The target is cysteine-rich DPF motif domain-containing protein 1 from Otophysi, modelled with this sequence: MDTSEGTVIGVFTCEQCDLSSPYTFYGQKPPNTRAIVLLEECYGMRDPFNPEREKFLVLGSKCCLCKKTVCVGTECSIFYTKRFCLPCVREHLEQFPEQIQMELAKKKTAKKM
The binder is a nanobody, numbered sequentially along its chain, and it starts as: QVQLQESGGGLVQPGGSLRLSCAASGFNIEWYLVGWFRQAPGKEREFVAASLSGLGYINYADSVKGRFTISTDNAKNTVYLQMNSLNSGDTAVYYCAAYPVFPSRRPGFGKKDYWGQGTQVTVSS

Folding the sequences together gives this model.
Amino acid sequence: MDTSEGTVIGVFTCEQCDLSSPYTFYGQKPPNTRAIVLLEECYGMRDPFNPEREKFLVLGSKCCLCKKTVCVGTECSIFYTKRFCLPCVREHLEQFPEQIQMELAKKKTAKKM
Amino acid sequence: QVQLQESGGGLVQPGGSLRLSCAASGFNIEWYLVGWFRQAPGKEREFVAASLSGLGYINYADSVKGRFTISTDNAKNTVYLQMNSLNSGDTAVYYCAAYPVFPSRRPGFGKKDYWGQGTQVTVSS
Repeated sequence: MDTSEGTVIGVFTCEQCDLSSPYTFYGQKPPNTRAIVLLEECYGMRDPFNPEREKFLVLGSKCCLCKKTVCVGTECSIFYTKRFCLPCVREHLEQFPEQIQMELAKKKTAKKM
Repeated sequence: QVQLQESGGGLVQPGGSLRLSCAASGFNIEWYLVGWFRQAPGKEREFVAASLSGLGYINYADSVKGRFTISTDNAKNTVYLQMNSLNSGDTAVYYCAAYPVFPSRRPGFGKKDYWGQGTQVTVSS
């Protein structure tokens, strides 16, 4: 397996869960993806298993409220027009649609299991 | 010690189905990019599918989209490949592989990737 594709720019670290990974892309337009413009600036990396250049793995982005860098994992953040870390969603819960509020309640129940 | 063990291969008729399993030990598959590759006789190993369940990421090769489904069971630390509508072009040894996207989460941080021994899938005409 060839893992030398793409130049590492730096290390992405989620400030919510401490996951970290090298990343090869930061911005709204992933490299080699002519038809894709992301809704926000994201940290990403090329999928090391798939040689097609139109695929990318989004690691995370900044929370639009507190500006912490957070991964896209559902225990750390949600995307609702922009990226919000879960603590900020909980702090401003009434400002989010009821569907998101219910989904957050499900995540707490799953975590306790 | 990091290990990947494939199972579920076998002989199947065209149009049939098989489900491959990749049982992992020594690391948590939720935070690894785990994928399937295959190698037919006389050909180079090719990508089939991959997932990173902790981030909700899934990717398929064009040749298998719509016929194969990758899934994970984090409680069993196992990745599956459901293969439907099999044809002779799917005959190959199938390998499971894992890549540590998040080495900082893993006790005993290891190499860049790990591979299983392979399982044979044969589609007889």
No laboratory measurements stand behind what follows: the structures and the effects on binding are all computational predictions.

Round one applies Ala97Trp/Tyr99Phe to the starting design, which serves as the first running best. Predicted binding is much weaker, so neither mutation is kept. Both positions lie in CDR3, the nanobody's third binding loop. In the starting design, Ala97 rests against the target's Phe49, and Tyr99 covers the target's Pro48 and Phe49. The modelled variant no longer settles into a trustworthy placement, so its new contacts cannot be read. Tryptophan's bulk may be too much for the space alanine occupied, but the pair cannot be separated.

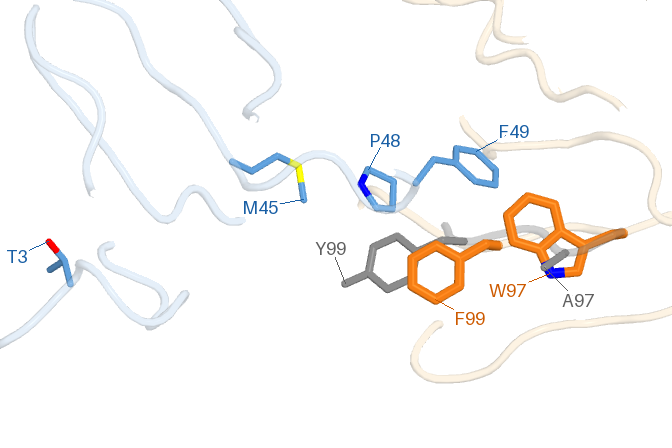
Close-up of Ala97Trp and Tyr99Phe, with old side chains in gray, new ones in orange, and the target's Thr3, Met45, Pro48 and Phe49 in blue. Throughout, dashed lines are the polar contacts of just the one model drawn; a bond that most other predictions lack is treated as absent in the text.

Round two tries Tyr57Leu/Tyr99Met. Again predicted binding is much weaker, and the running best is unchanged. Tyr57, in CDR2, hydrogen-bonds to the target's Asp47 and also touches Leu57 of the target; Tyr99 covers Pro48 and Phe49. The variant has no reliable modelled pose. One plausible factor is that leucine cannot hydrogen-bond to Asp47 through its side chain, though the loss of an aromatic ring at position 99 could matter as well.

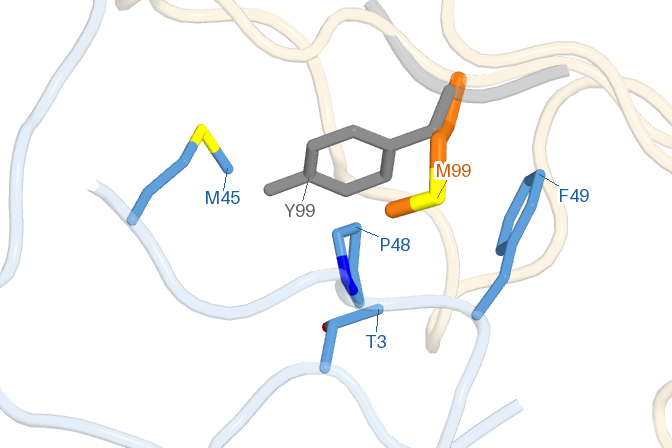
Close-up of Tyr99Met, laid onto the earlier design's pose, near the target's Thr3, Met45, Pro48 and Phe49.

In round three the mutations are Tyr57Trp/Phe102Leu. The result is much weaker predicted binding, and the running best stands. Tyr57 has the Asp47 and Leu57 contacts just described, while Phe102, in CDR3, lies against the target's Leu19, Ser20, Ser21 and Leu59. With the new pose uncertain, what replaces these contacts is unknown. Leucine is smaller than phenylalanine and lacks its ring, so it may cover this patch less well, but the tryptophan could equally be at fault.

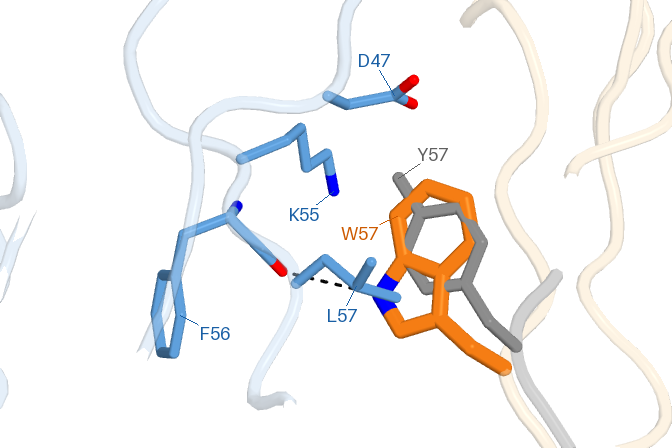
Close-up of Tyr57Trp near the target's Asp47, Lys55, Phe56 and Leu57.

Round four combines Tyr99Gln/Lys112Val. Predicted binding drops by a large margin, and both mutations are set aside. Tyr99 sits on the Pro48 and Phe49 surface, whereas Lys112, late in CDR3, has no lasting contact with the target. The model gives no dependable placement for the variant. Glutamine puts a polar amide where an aromatic ring met a greasy surface, which probably suits Phe49 poorly.

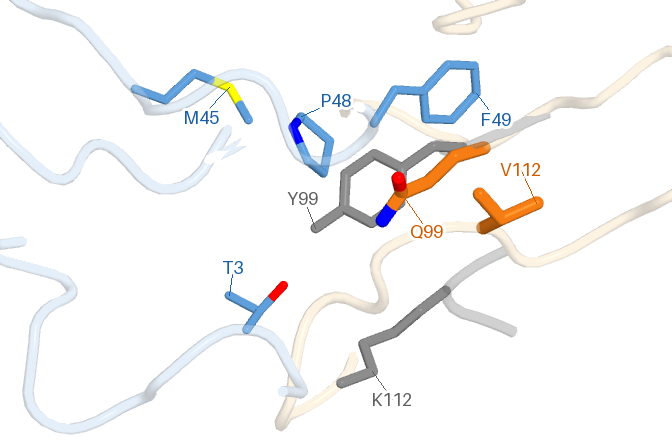
Close-up of Tyr99Gln and Lys112Val, with the target's Thr3, Met45, Pro48 and Phe49.

Round five introduces Leu55Ile/Ala98Pro. Predicted binding is much weaker, and the running best carries on as before. Leu55, in CDR2, nestles against the target's Leu59, Cys71 and Val72; Ala98, in CDR3, only grazes Phe49. No trustworthy pose emerges. Isoleucine is as greasy as leucine and similar in size, so proline, which stiffens the backbone, is a reasonable suspect, but this round cannot prove it.

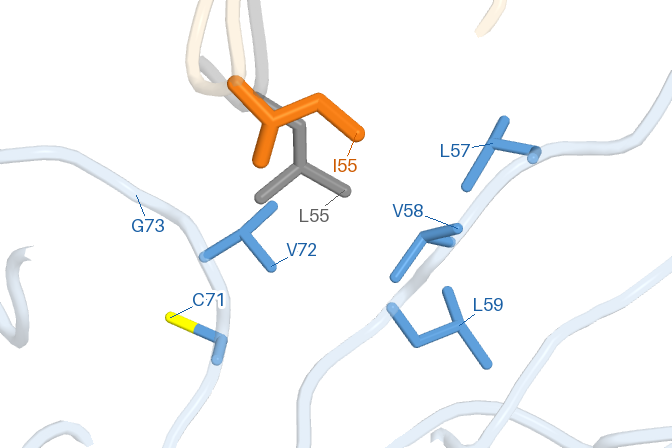
Close-up of Leu55Ile, laid onto the earlier design's pose, near the target's Leu57, Val58, Leu59, Cys71, Val72 and Gly73.

Round six tests Tyr57Pro/Tyr99Phe. The prediction is again for much weaker binding, with nothing carried forward. Proline removes the side chain that hydrogen-bonds to Asp47, while phenylalanine keeps the ring at position 99 and gives up only its hydroxyl. The variant's pose is unreliable. Losing the Asp47 partner may explain much of the damage, although Tyr99Phe has not been tested alone.

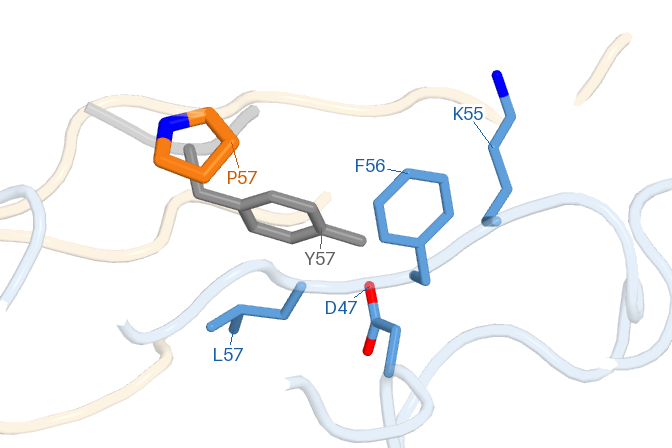
Close-up of Tyr57Pro, laid onto the earlier design's pose, near the target's Asp47, Lys55, Phe56 and Leu57.

Round seven pairs Leu33Ile/Ala97Asn. Predicted binding is much weaker, so the running best remains in place. Leu33, in CDR1, touches the target's Pro48 and Phe49, and Ala97 meets Phe49 beside it. The new arrangement cannot be read with confidence. Asparagine brings a polar group to a greasy contact, a likely mismatch, but the isoleucine may contribute too.

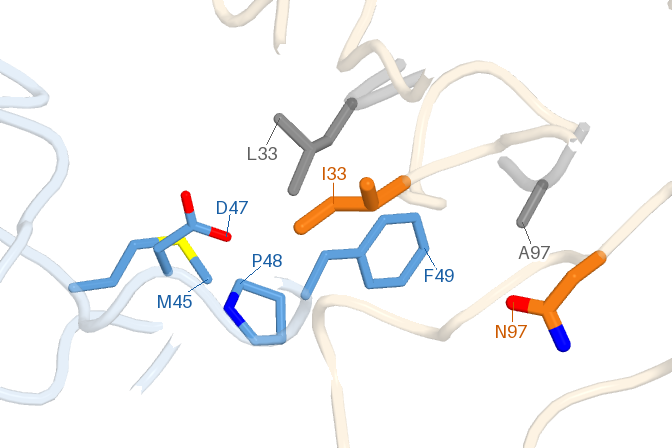
Close-up of Leu33Ile and Ala97Asn, with the target's Met45, Asp47, Pro48 and Phe49.

Round eight makes Val34His/Ala97Trp. Much weaker binding is predicted, and neither mutation is retained. Val34, in CDR1, has only a light contact with Phe49, whereas Ala97 rests on it more firmly. The modelled complex is not well defined. Both replacements are larger than the originals, so crowding around Phe49 is a fair inference.

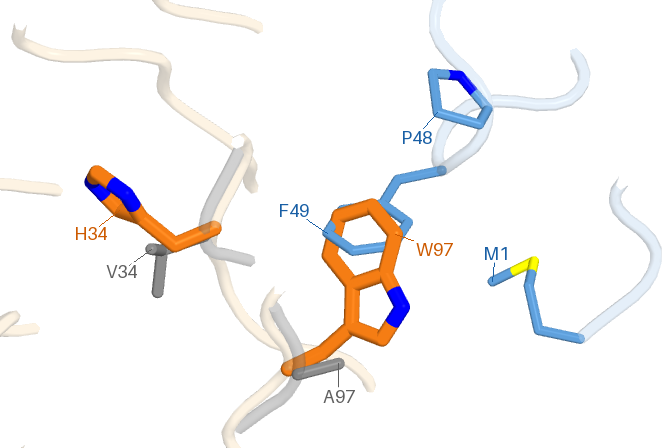
Close-up of Val34His and Ala97Trp, laid onto the earlier design's pose, near the target's Met1, Pro48 and Phe49.

Round nine brings in Leu55Phe/Ala98Tyr. Predicted binding is essentially unchanged, and without a gain the pair is not adopted. Here the pose is readable: Phe55 keeps leucine's contacts with Leu59, Cys71 and Val72 and adds Gly73, while Tyr98 still only brushes Phe49. The larger greasy side chain seems to be accommodated at position 55, but the extra contact brings no visible benefit.

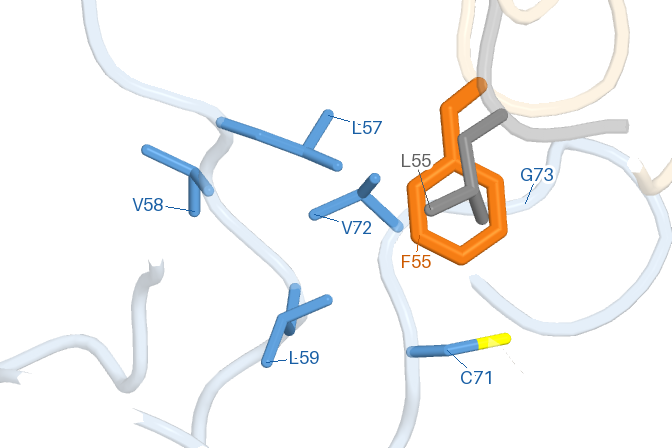
Close-up of Leu55Phe, with the target's Leu57, Val58, Leu59, Cys71, Val72 and Gly73.

Round ten tries Leu33Met/Gly35Thr. Predicted binding is much weaker, and the running best is kept. Leu33 contacts Pro48 and Phe49; Gly35, also in CDR1, comes lightly against Phe49. The variant lacks a dependable pose. Glycine has no side chain, so threonine may demand room that is not there, though methionine's share is unknown.

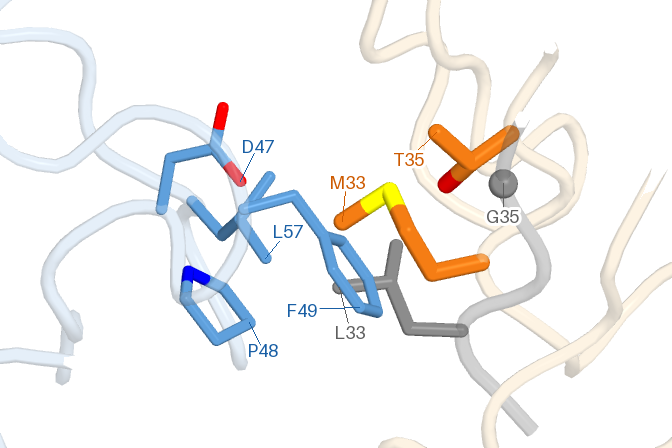
Close-up of Leu33Met and Gly35Thr, with the target's Asp47, Pro48, Phe49 and Leu57.

Round eleven changes CDR3 with Pro103Val/Lys112Glu. Predicted binding is stronger, and both mutations join the running best. Pro103 made only slight contact with the target's Ser20; Val103 forms a backbone-to-backbone hydrogen bond with it. Valine has a backbone N–H that proline lacks, which may make this pairing possible. Nearby, Arg106 gains a hydrogen bond to the backbone of Cys17 and Phe109 reaches Leu19, while Arg105 lets go of Leu19. Position 112 has no steady target contact before or after, so its part in the gain is unclear.

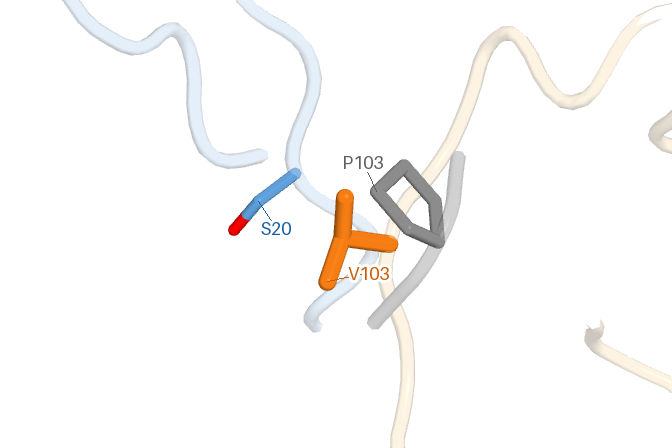
Close-up of Pro103Val beside the target's Ser20.

Round twelve applies Leu33Ala/Gly35Leu to this improved design. Predicted binding is much weaker, and the running best keeps Leu33 and Gly35. The mutations shrink the side chain that covers Pro48 and Phe49 and enlarge its neighbor. No reliable pose results. Alanine offers less greasy surface, while leucine may crowd the space beside Phe49; either could be responsible.

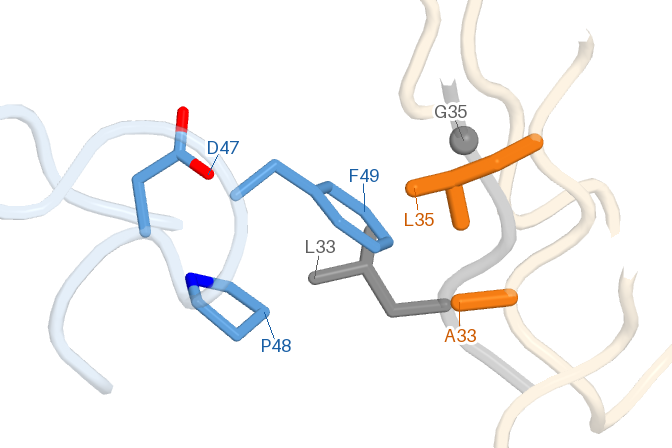
Close-up of Leu33Ala and Gly35Leu, with the target's Asp47, Pro48 and Phe49.

Round thirteen tests Gly35Ala/Asn59Thr. Once more, predicted binding is much weaker and the running best does not move. Asn59, in CDR2, hydrogen-bonds to Asp47 and rests along the target's Lys55. The variant's contacts cannot be trusted. Threonine can still hydrogen-bond but is shorter than asparagine, so it may reach Asp47 less well; even the small addition at position 35 may also matter.

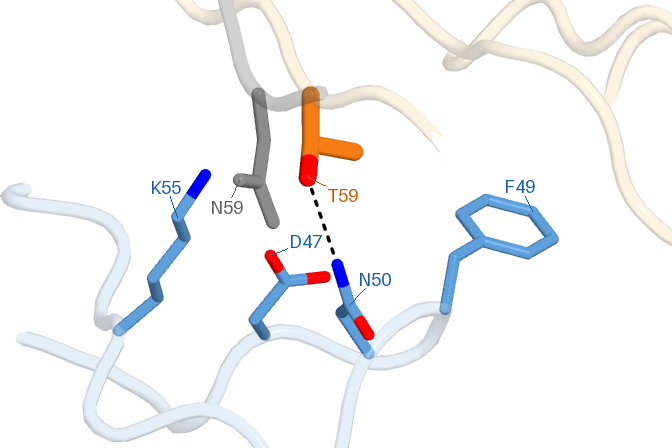
Close-up of Asn59Thr, with the target's Asp47, Phe49, Asn50 and Lys55.

Round fourteen uses Gly54Arg/Asp113Gln. Predicted binding is stronger, and both mutations enter the running best. Gly54, in CDR2, had just a light touch on Gly73. Arg54 extends over Cys17, Leu19, Cys71, Gly73, Glu75 and Cys76, though each contact is slight. Its positive charge probably suits the negative Glu75. Gln113, in CDR3, gains only a faint contact with Phe49, and Phe102 loses its hold on Ser20. The two mutations' contributions remain unseparated.

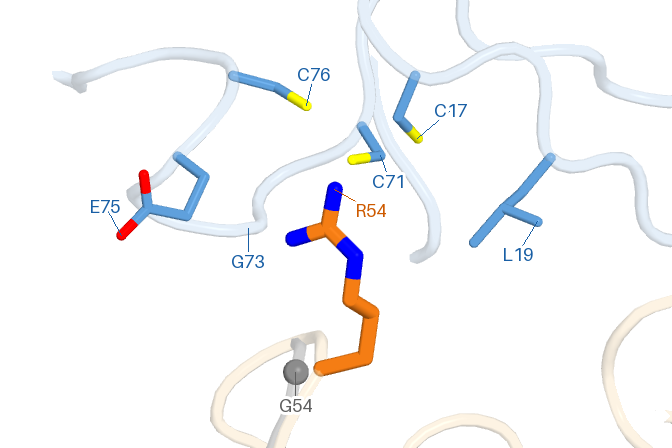
Close-up of Gly54Arg, with the target's Cys17, Leu19, Cys71, Gly73, Glu75 and Cys76.

Round fifteen combines Leu33Ile/Leu55Phe. Predicted binding is weaker, though not drastically so, and neither mutation is carried forward. Ile33 still meets Pro48 and Phe49, and Phe55 retains leucine's contacts while adding Gly73. The contacts therefore do not explain the loss.

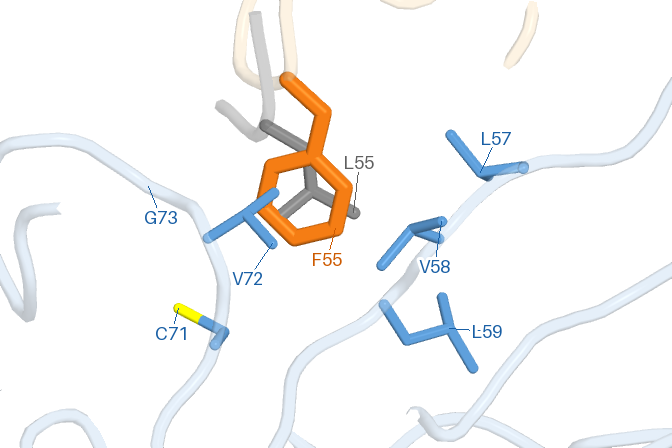
Close-up of Leu55Phe in the later design, with the target's Leu57, Val58, Leu59, Cys71, Val72 and Gly73.

Round sixteen makes Glu30Asn/Trp31Asp in CDR1. Predicted binding is about the same, so the running best is left alone. Trp31 had rested on Leu19; Asp31 has no steady contact, and position 30 has none before or after. Elsewhere, Arg54 now lies against Leu19, and Phe102 and Val103 meet Ser20, although Phe109 leaves Leu19. These shifts may offset the lost tryptophan.

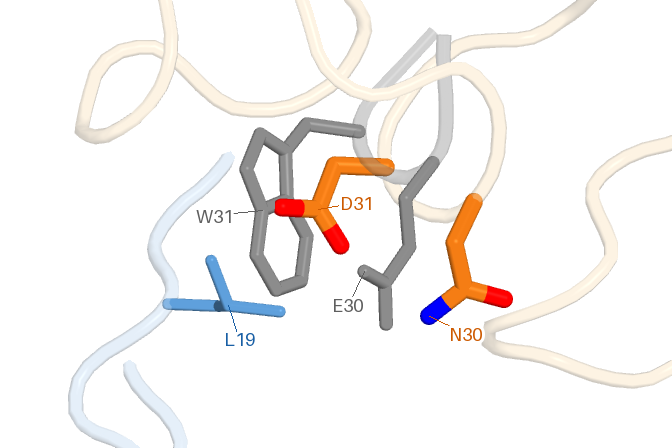
Close-up of Glu30Asn and Trp31Asp, near the target's Leu19.

The overall best is the design from round fourteen, which carries Gly54Arg, Pro103Val, Lys112Glu and Asp113Gln. Its predicted binding is much stronger than the starting design's, with moderate confidence in the modelled interface. Its sequence is: QVQLQESGGGLVQPGGSLRLSCAASGFNIEWYLVGWFRQAPGKEREFVAASLSRLGYINYADSVKGRFTISTDNAKNTVYLQMNSLNSGDTAVYYCAAYPVFVSRRPGFGKEQYWGQGTQVTVSS

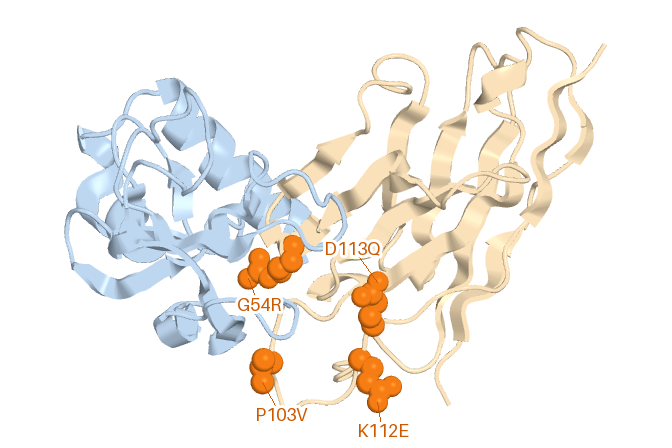
The whole final complex, with the target in pale blue, the binder in pale orange, and the side chains that differ from the start as orange spheres.

What this target wants, as far as the predictions favor it, is a greasy surface around Phe49 with a polar partner beside it. Leu33, Ala97 and Tyr99 serve Pro48 and Phe49, helped by Phe37, Phe47 and Ala50. Keep position 97 small and nonpolar, position 99 aromatic, and position 35 as glycine: the larger or more polar replacements tried there all came with much weaker predicted binding, though always alongside another mutation. Tyr57 and Asn59 are worth keeping for their hydrogen bonds to Asp47.

At the other end, Leu55 and Phe102 supply greasy contact around Leu59 and Leu19. Phenylalanine at 55 is tolerated in one pairing but brings no gain. The backbones of Val101 and Val103 pair with Ser21 and Ser20, so proline at 103 looks best avoided. A positive, long side chain at 54 suits the neighborhood of Glu75. Trp31 appears replaceable, at least when Arg54 is present. The benefits of Glu112 and Gln113 remain uncertain, because each arrived with a partner that has clearer contacts.